User: My target is a helix-turn-helix domain-containing protein from Campylobacter. The site spans a helical surface, nearby strands and adjoining loops, and the starting design is a 64-residue minibinder.

Target: MITKSQAKHSLELVASLLVKNGKVSFLEIFGEYGVRGLAQRIKELREIGFNIATFSVRGNCIYELIKAPKEHEKLIAQYRINLAKKRKIRKEFLSA

Starting binder: DDEEYERKFEELEKDPKLAKVVKEFYEDYEDVKKESGMELSLKEKFEVIMAYIRYLRRQGLINQ

In silico complex, binder last:
Amino acid sequence: MITKSQAKHSLELVASLLVKNGKVSFLEIFGEYGVRGLAQRIKELREIGFNIATFSVRGNCIYELIKAPKEHEKLIAQYRINLAKKRKIRKEFLSA
Amino acid sequence: DDEEYERKFEELEKDPKLAKVVKEFYEDYEDVKKESGMELSLKEKFEVIMAYIRYLRRQGLINQ
Repeated sequence: MITKSQAKHSLELVASLLVKNGKVSFLEIFGEYGVRGLAQRIKELREIGFNIATFSVRGNCIYELIKAPKEHEKLIAQYRINLAKKRKIRKEFLSA
Repeated sequence: DDEEYERKFEELEKDPKLAKVVKEFYEDYEDVKKESGMELSLKEKFEVIMAYIRYLRRQGLINQ
């Protein structure tokens, strides 16, 4: 399921497209979905446990889902919570 | 053909908001290019940037 909320993290959008369609491309993500930082989103999904292959086809970068981890939606949600906590702590440190 | 798109980029970048969009495209494009070896022509880059600008306009994120 693709979420349309701009308040939602683009990590969830990229993950949902991979699960639904089996792949995403740079041209689609940047031009059609307006998602910034596709390479970083893919890196984050790999850290979470997604097995994703990278190809270049006719000048387009394609990320193909090999396997998503079990309960991937929960893992993504937890990753975002942990990241938000880390950013809050860092922000408080820098402003002190 | 490349000369045509170079002029189109120059015209586009006269607006500071759109110049920022072009910069954002290249930041993301270069990261993906390093990983995948993708290579876009100047025309393809311009077309993708314009698609993104149309997206931003539809979302009300820029007013052009």

How do they fit together?

Advisor: Every structure and outcome here reflects a computed view of the interface, not an experimental measurement. The binder's second helix runs from target Arg36 across Phe26 and Phe30 to the strands. The following loop lies against target Cys61 and Leu27, and the third helix covers the area around target Gly31 and Gly34.

User: What happens with binder Asp28 to Glu?

Advisor: Predicted affinity decreases, so the starting design remains the current lead. In the second helix, Glu28 keeps the hydrogen bond to target Gly37's backbone but loses the contact with Phe26 and the salt bridge to Arg36. Binder Glu27 also loses its bridge to that arginine, suggesting that the longer side chain unsettles the charged cluster.

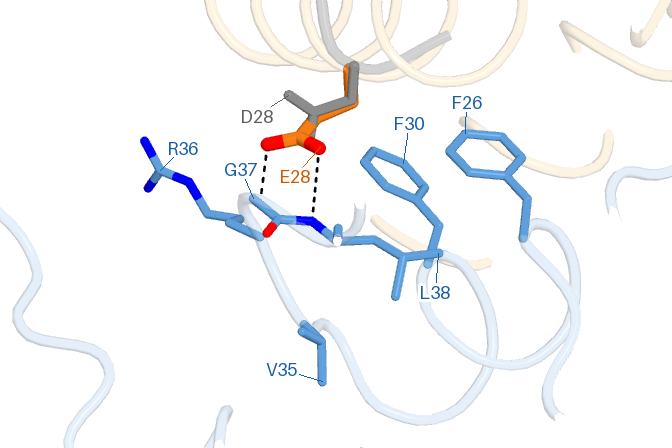
Binder Asp28 to Glu near target Phe26, Phe30, Arg36 and Gly37, with the old side chain gray, the new one orange and target residues blue. These views use one predicted model apiece and draw its polar contacts as dashes; the discussion ignores those that don't recur across predictions.

User: And binder Glu24 to Asp?

Advisor: This replacement is expected to help, and the mutant becomes the current lead. Either acid lies against target Arg36 from the second helix and forms a salt bridge. The shorter one may sacrifice less flexibility in pairing, though the contacts show no difference.

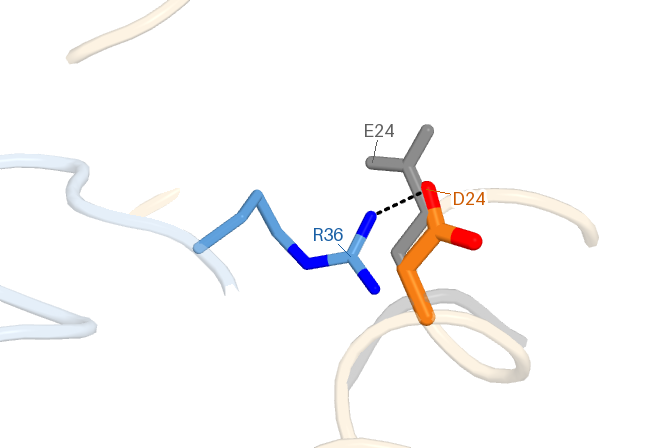
Binder Glu24 to Asp beside target Arg36.

User: What about binder Ala51 to Ser?

Advisor: The modelled interface improves, so Ser51 joins Asp24 in the current lead. Like alanine, this third-helix serine sits against target Gly31, but it adds a hydrogen bond to the glycine's backbone. A small polar group plausibly suits a spot where the target has no side chain to shield its main chain.

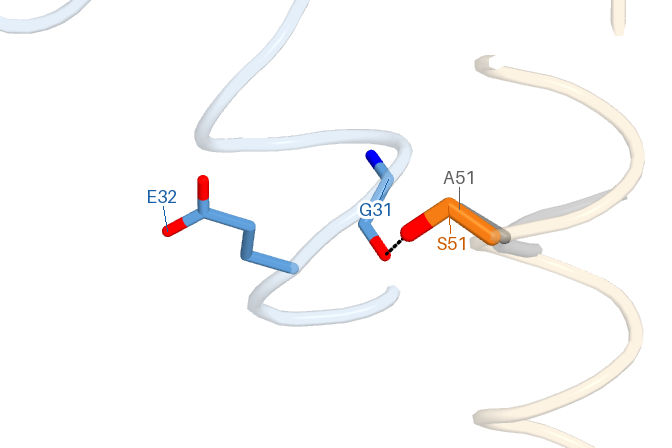
Binder Ala51 to Ser near target Gly31 and Glu32.

User: How do binder Asp31 to Ile and Leu56 to Asn fare together?

Advisor: Predicted affinity is about the same, and neither is kept. Position 31 only grazes target Ala39 with either side chain, while position 56, in the third helix, has no consistent target contact. Elsewhere, binder Asp28 loses touch with target Phe30, and binder Glu35 loses its salt bridge to target Arg46 and hydrogen bond to Thr54. Why those losses cost so little is unclear.

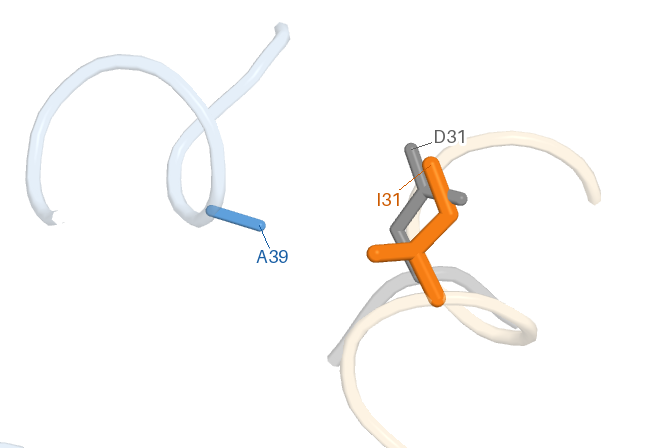
Binder Asp31 to Ile beside target Ala39.

User: What about binder Glu39 to Asn with Leu42 to Ala?

Advisor: The pair is a predicted loss and is dropped. Loop residue 39 keeps its main-chain hydrogen bond to the backbone of target Gly59, and position 42 in the third helix makes no lasting target contact either way. The contacts neither explain the result nor single out one replacement.

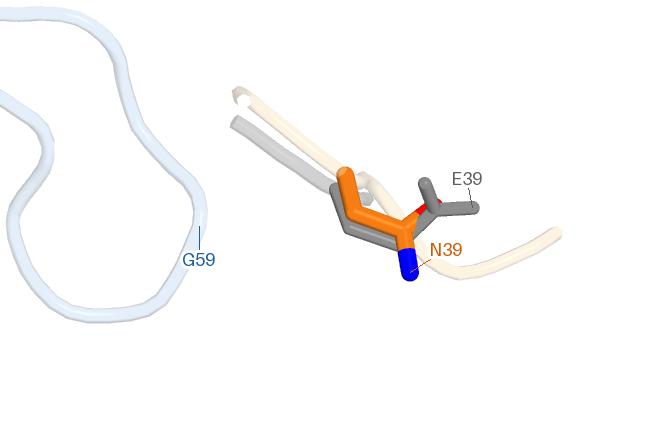
Binder Glu39 to Asn beside target Gly59.

User: And binder Phe25 to Ile with Ile62 to Leu?

Advisor: This mutant is predicted to weaken binding, so the current lead stands. From the second helix, Phe25 touches target Phe26 and Phe30, whereas isoleucine reaches only Phe30. Other contacts shift both ways: binder Leu40 gains target Phe26, for example, while binder Glu27 loses its bridge to target Arg36. Loop position 62 has no steady partner on the target, making the missing ring the likelier cause, though it isn't tested alone.

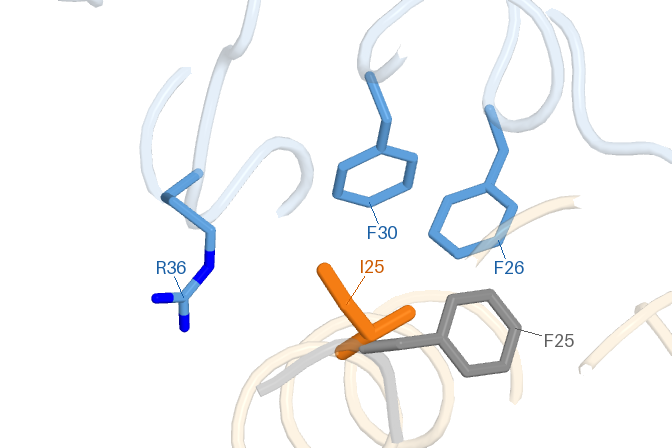
Binder Phe25 to Ile near target Phe26, Phe30 and Arg36.

User: What comes of binder Asp31 to Ala plus Val32 to Gln?

Advisor: Predicted affinity decreases sharply, and both are discarded. Position 31 still just brushes target Ala39. In the second helix, Val32 nestles against target Phe26 and Cys61; glutamine leaves Cys61, reaches Leu38 and Ala39, and hydrogen-bonds to Tyr63. Binder Tyr29 also loses target Phe26. A longer, polar side chain may fit this largely nonpolar spot poorly, but the replacements' effects can't be separated.

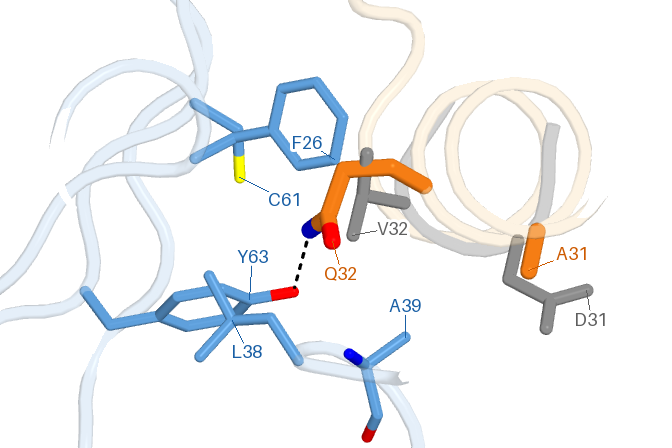
Binder Val32 to Gln and Asp31 to Ala near target Phe26, Leu38, Ala39, Cys61 and Tyr63.

User: How about binder Ser36 to Ile?

Advisor: It is expected to hurt badly, so serine stays. Near the end of the second helix, Ser36 touches target Cys61, and isoleucine additionally meets Thr54, Phe55 and Ser56. The wider contact may amount to crowding against the target's strand.

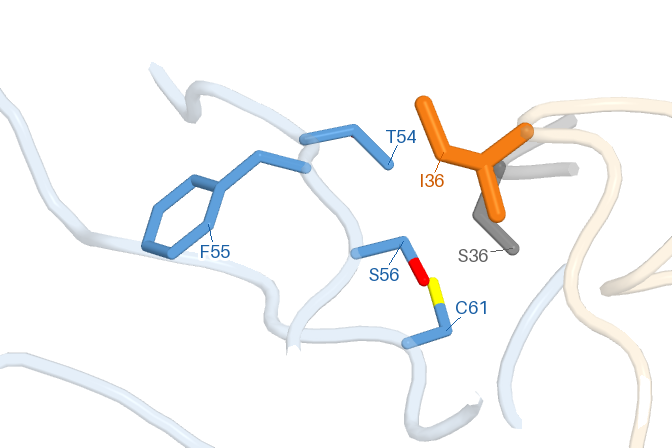
Binder Ser36 to Ile near target Thr54, Phe55, Ser56 and Cys61.

User: And binder Tyr52 to Val?

Advisor: The modelled interface deteriorates, and tyrosine is retained. Tyr52 extends from the third helix over target Phe30 and Gly34. Valine keeps Phe30 but trades Gly34 for Gly31, against which binder Ser51 no longer rests. The ring's reach probably matters here.

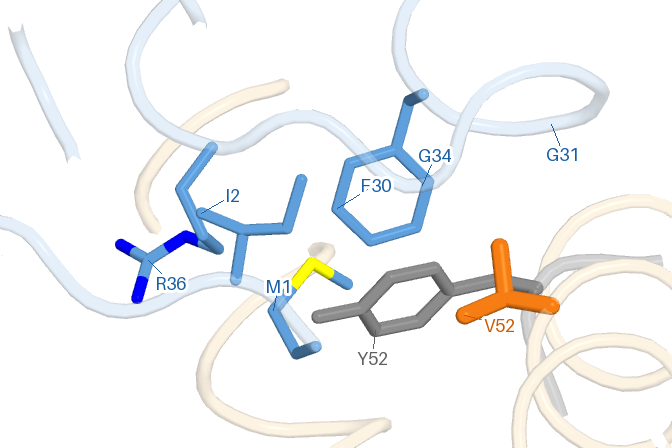
Binder Tyr52 to Val near target Phe30, Gly31, Gly34 and Arg36.

User: What does binder Val32 to Ile do?

Advisor: It brings a predicted loss and isn't adopted. Isoleucine preserves valine's contacts with target Phe26 and Cys61 and adds Leu38, Ala39 and Tyr63. Since both side chains are hydrophobic and branched, the result suggests there is little room for extra bulk.

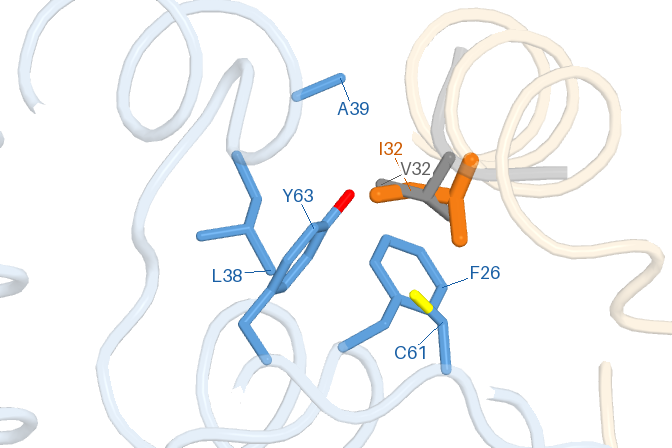
Binder Val32 to Ile among target Phe26, Leu38, Ala39, Cys61 and Tyr63.

User: What about binder Met38 to Ile?

Advisor: This is predicted to weaken binding greatly, so methionine remains. From the binder's loop, Met38 touches target Phe26, Gly59, Asn60 and Cys61. Isoleucine picks up Ser56 but loses Phe26 and Gly59. A flexible, unbranched chain seems better able to span the gap between the target's helix and loop.

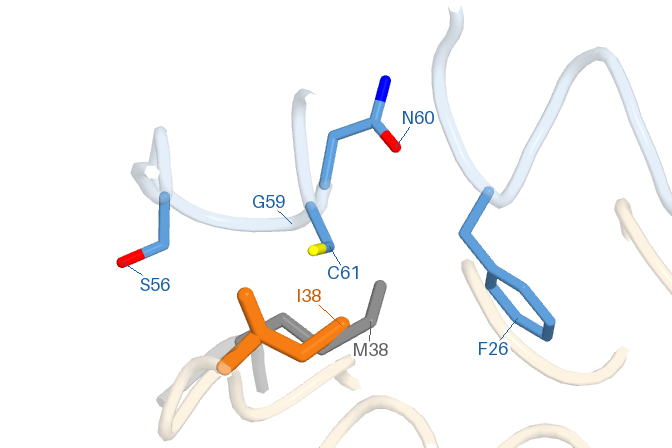
Binder Met38 to Ile near target Phe26, Ser56, Gly59, Asn60 and Cys61.

User: And binder Leu40 to Gly?

Advisor: The predicted loss is large, and the current lead is unchanged. This loop leucine leans on target Leu27, while glycine merely skims Gly59. Removing the side chain gives up a hydrophobic contact and may also loosen the loop.

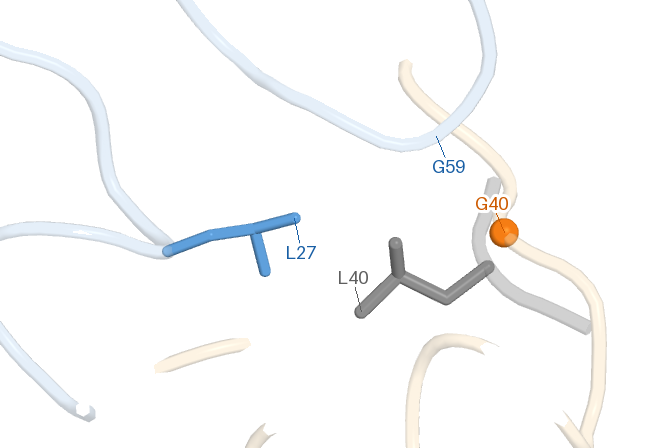
Binder Leu40 to Gly near target Leu27 and Gly59.

User: How does binder Tyr55 to Arg fare?

Advisor: Predicted affinity holds roughly level, so arginine isn't carried forward. In the third helix, Tyr55 rests against target Tyr33 and Gly34. Arginine keeps Tyr33, loses Gly34 and hydrogen-bonds to the backbone of Glu32 and Tyr33, perhaps an even trade.

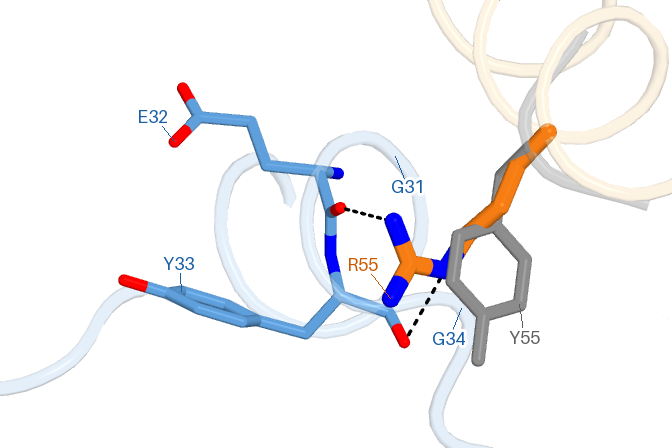
Binder Tyr55 to Arg near target Glu32, Tyr33 and Gly34.

User: What about binder Lys20 to Ala with Ser36 to Asn?

Advisor: The modelled interface deteriorates markedly, and the mutant is set aside. Position 20 in the second helix has no stable target contact before or after. Asn36 still touches target Cys61, adds Thr54, and forms hydrogen bonds with Ser56 and Tyr63. As with isoleucine, extra size may outweigh the new contacts, though the replacement at 20 could contribute.

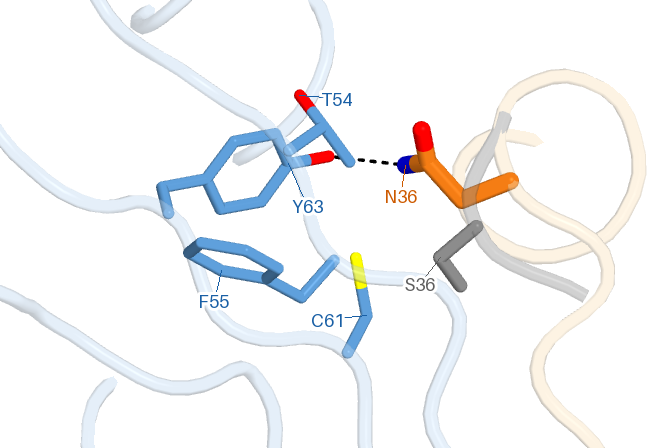
Binder Ser36 to Asn near target Thr54, Phe55, Cys61 and Tyr63.

User: And binder Tyr55 to Leu with Arg58 to Lys?

Advisor: Predicted affinity increases, and both third-helix replacements enter the current lead. Leu55 lies against target Glu32 instead of Tyr33 and Gly34. Binder Arg58 has a glancing contact with that glutamate, while lysine has no persistent target contact. These shifts offer no clear explanation, and neither replacement can take the credit alone.

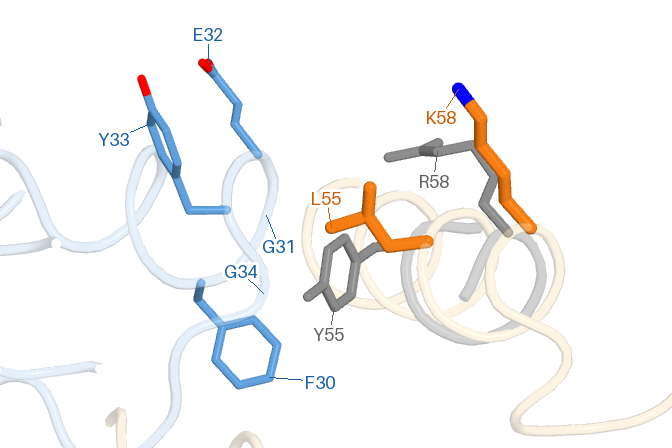
Binder Tyr55 to Leu and Arg58 to Lys near target Glu32, Tyr33 and Gly34.

User: What does binder Phe46 to Tyr do?

Advisor: The prediction is essentially unchanged, and phenylalanine stays. Neither ring steadily engages the target from this third-helix position, so the added hydroxyl probably has nothing to offer the interface.

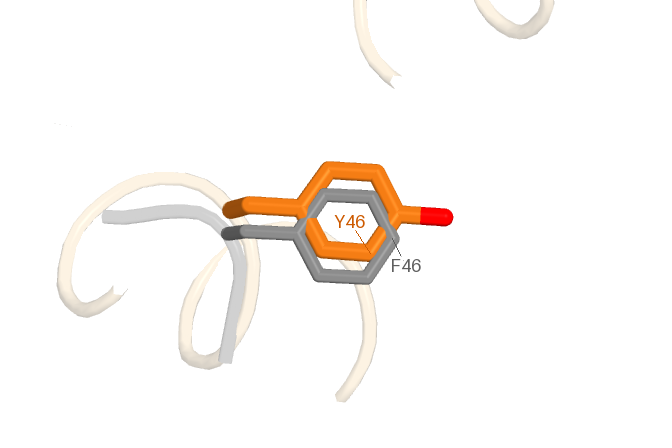
Binder Phe46 to Tyr, with no target residue close enough to draw.

User: How about binder Val32 to Gln with Leu55 to Tyr?

Advisor: Together they are expected to hurt, so Val32 and Leu55 remain. Glutamine again gives up target Cys61, touches Phe26 and Leu38, and hydrogen-bonds to Tyr63. The restored tyrosine exchanges target Glu32 for Tyr33 and Gly34. The result fits a preference for valine at 32, but undoing Leu55 may also matter.

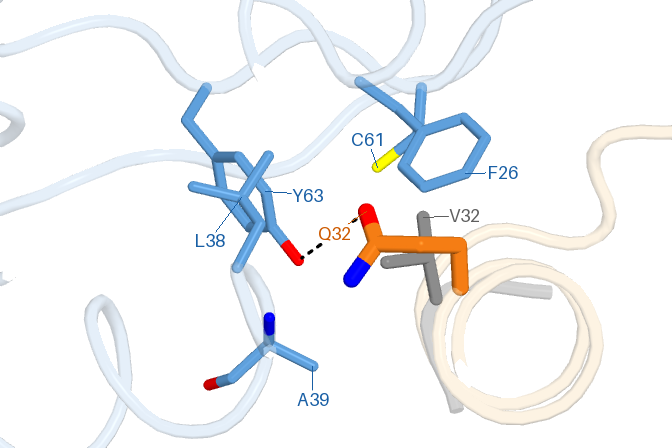
Binder Val32 to Gln near target Phe26, Leu38, Cys61 and Tyr63.

User: And binder Glu39 to Arg?

Advisor: There is no appreciable predicted gain or loss, so glutamate is kept. The loop's hydrogen bond to target Gly59 joins backbone to backbone and survives, which may be why reversing the charge is tolerated.

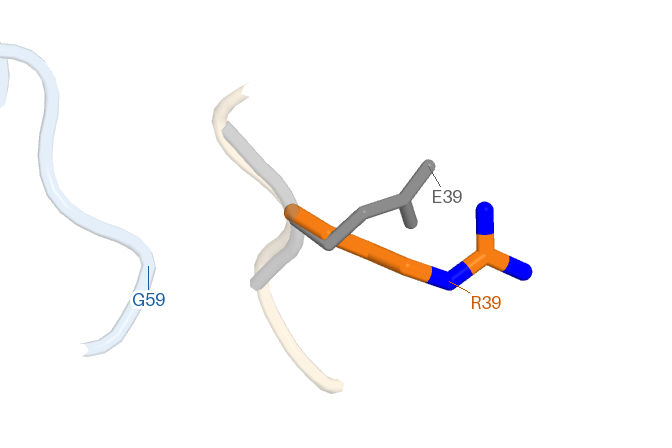
Binder Glu39 to Arg beside target Gly59.

User: Which design is best overall?

Advisor: It is the current lead, carrying Glu24 to Asp, Ala51 to Ser, Tyr55 to Leu and Arg58 to Lys. Its modelled interface improves greatly on the start and is predicted with confidence.

Final binder: DDEEYERKFEELEKDPKLAKVVKDFYEDYEDVKKESGMELSLKEKFEVIMSYIRLLRKQGLINQ

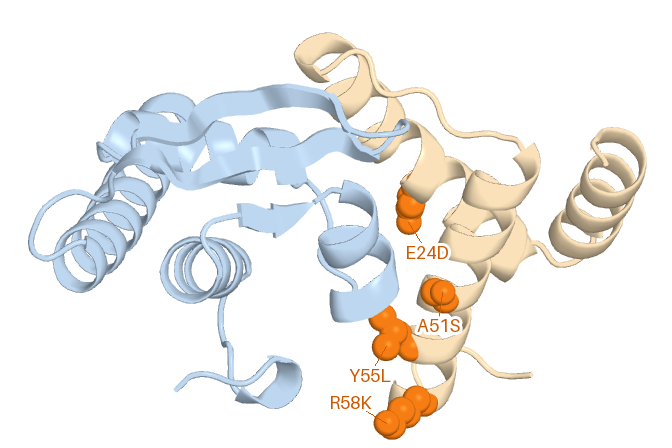
The final complex, with the target pale blue, the binder pale orange and side chains that differ from the start as orange spheres.

User: What does this target want from a binder?

Advisor: The predictions favor acids around target Arg36, with binder Glu27 flanked by aspartate rather than glutamate at 24 and 28. They also favor hydrophobic cover over target Phe26, Leu27 and Phe30, supplied by the binder's compact Val32, flexible Met38, Leu40, aromatic Tyr52 and probably Phe25. Binder Tyr29 and Val48 add to that cover, and Glu35 makes polar links to target Arg46, Thr54 and Tyr63, though these binder positions go untested.

Serine is preferred at binder positions 36 and 51, although Ser51's hydrogen bond is not evident in the final model. Binder Leu55 and Lys58 are favored as a pair, while position 39 appears to contribute mainly its backbone.

The predictions argue against enlarging binder residues 32 or 36, putting branched isoleucine at 38, or stripping the side chain from 40. Near the target's strands, a side chain of fitting size appears to matter more than additional contacts.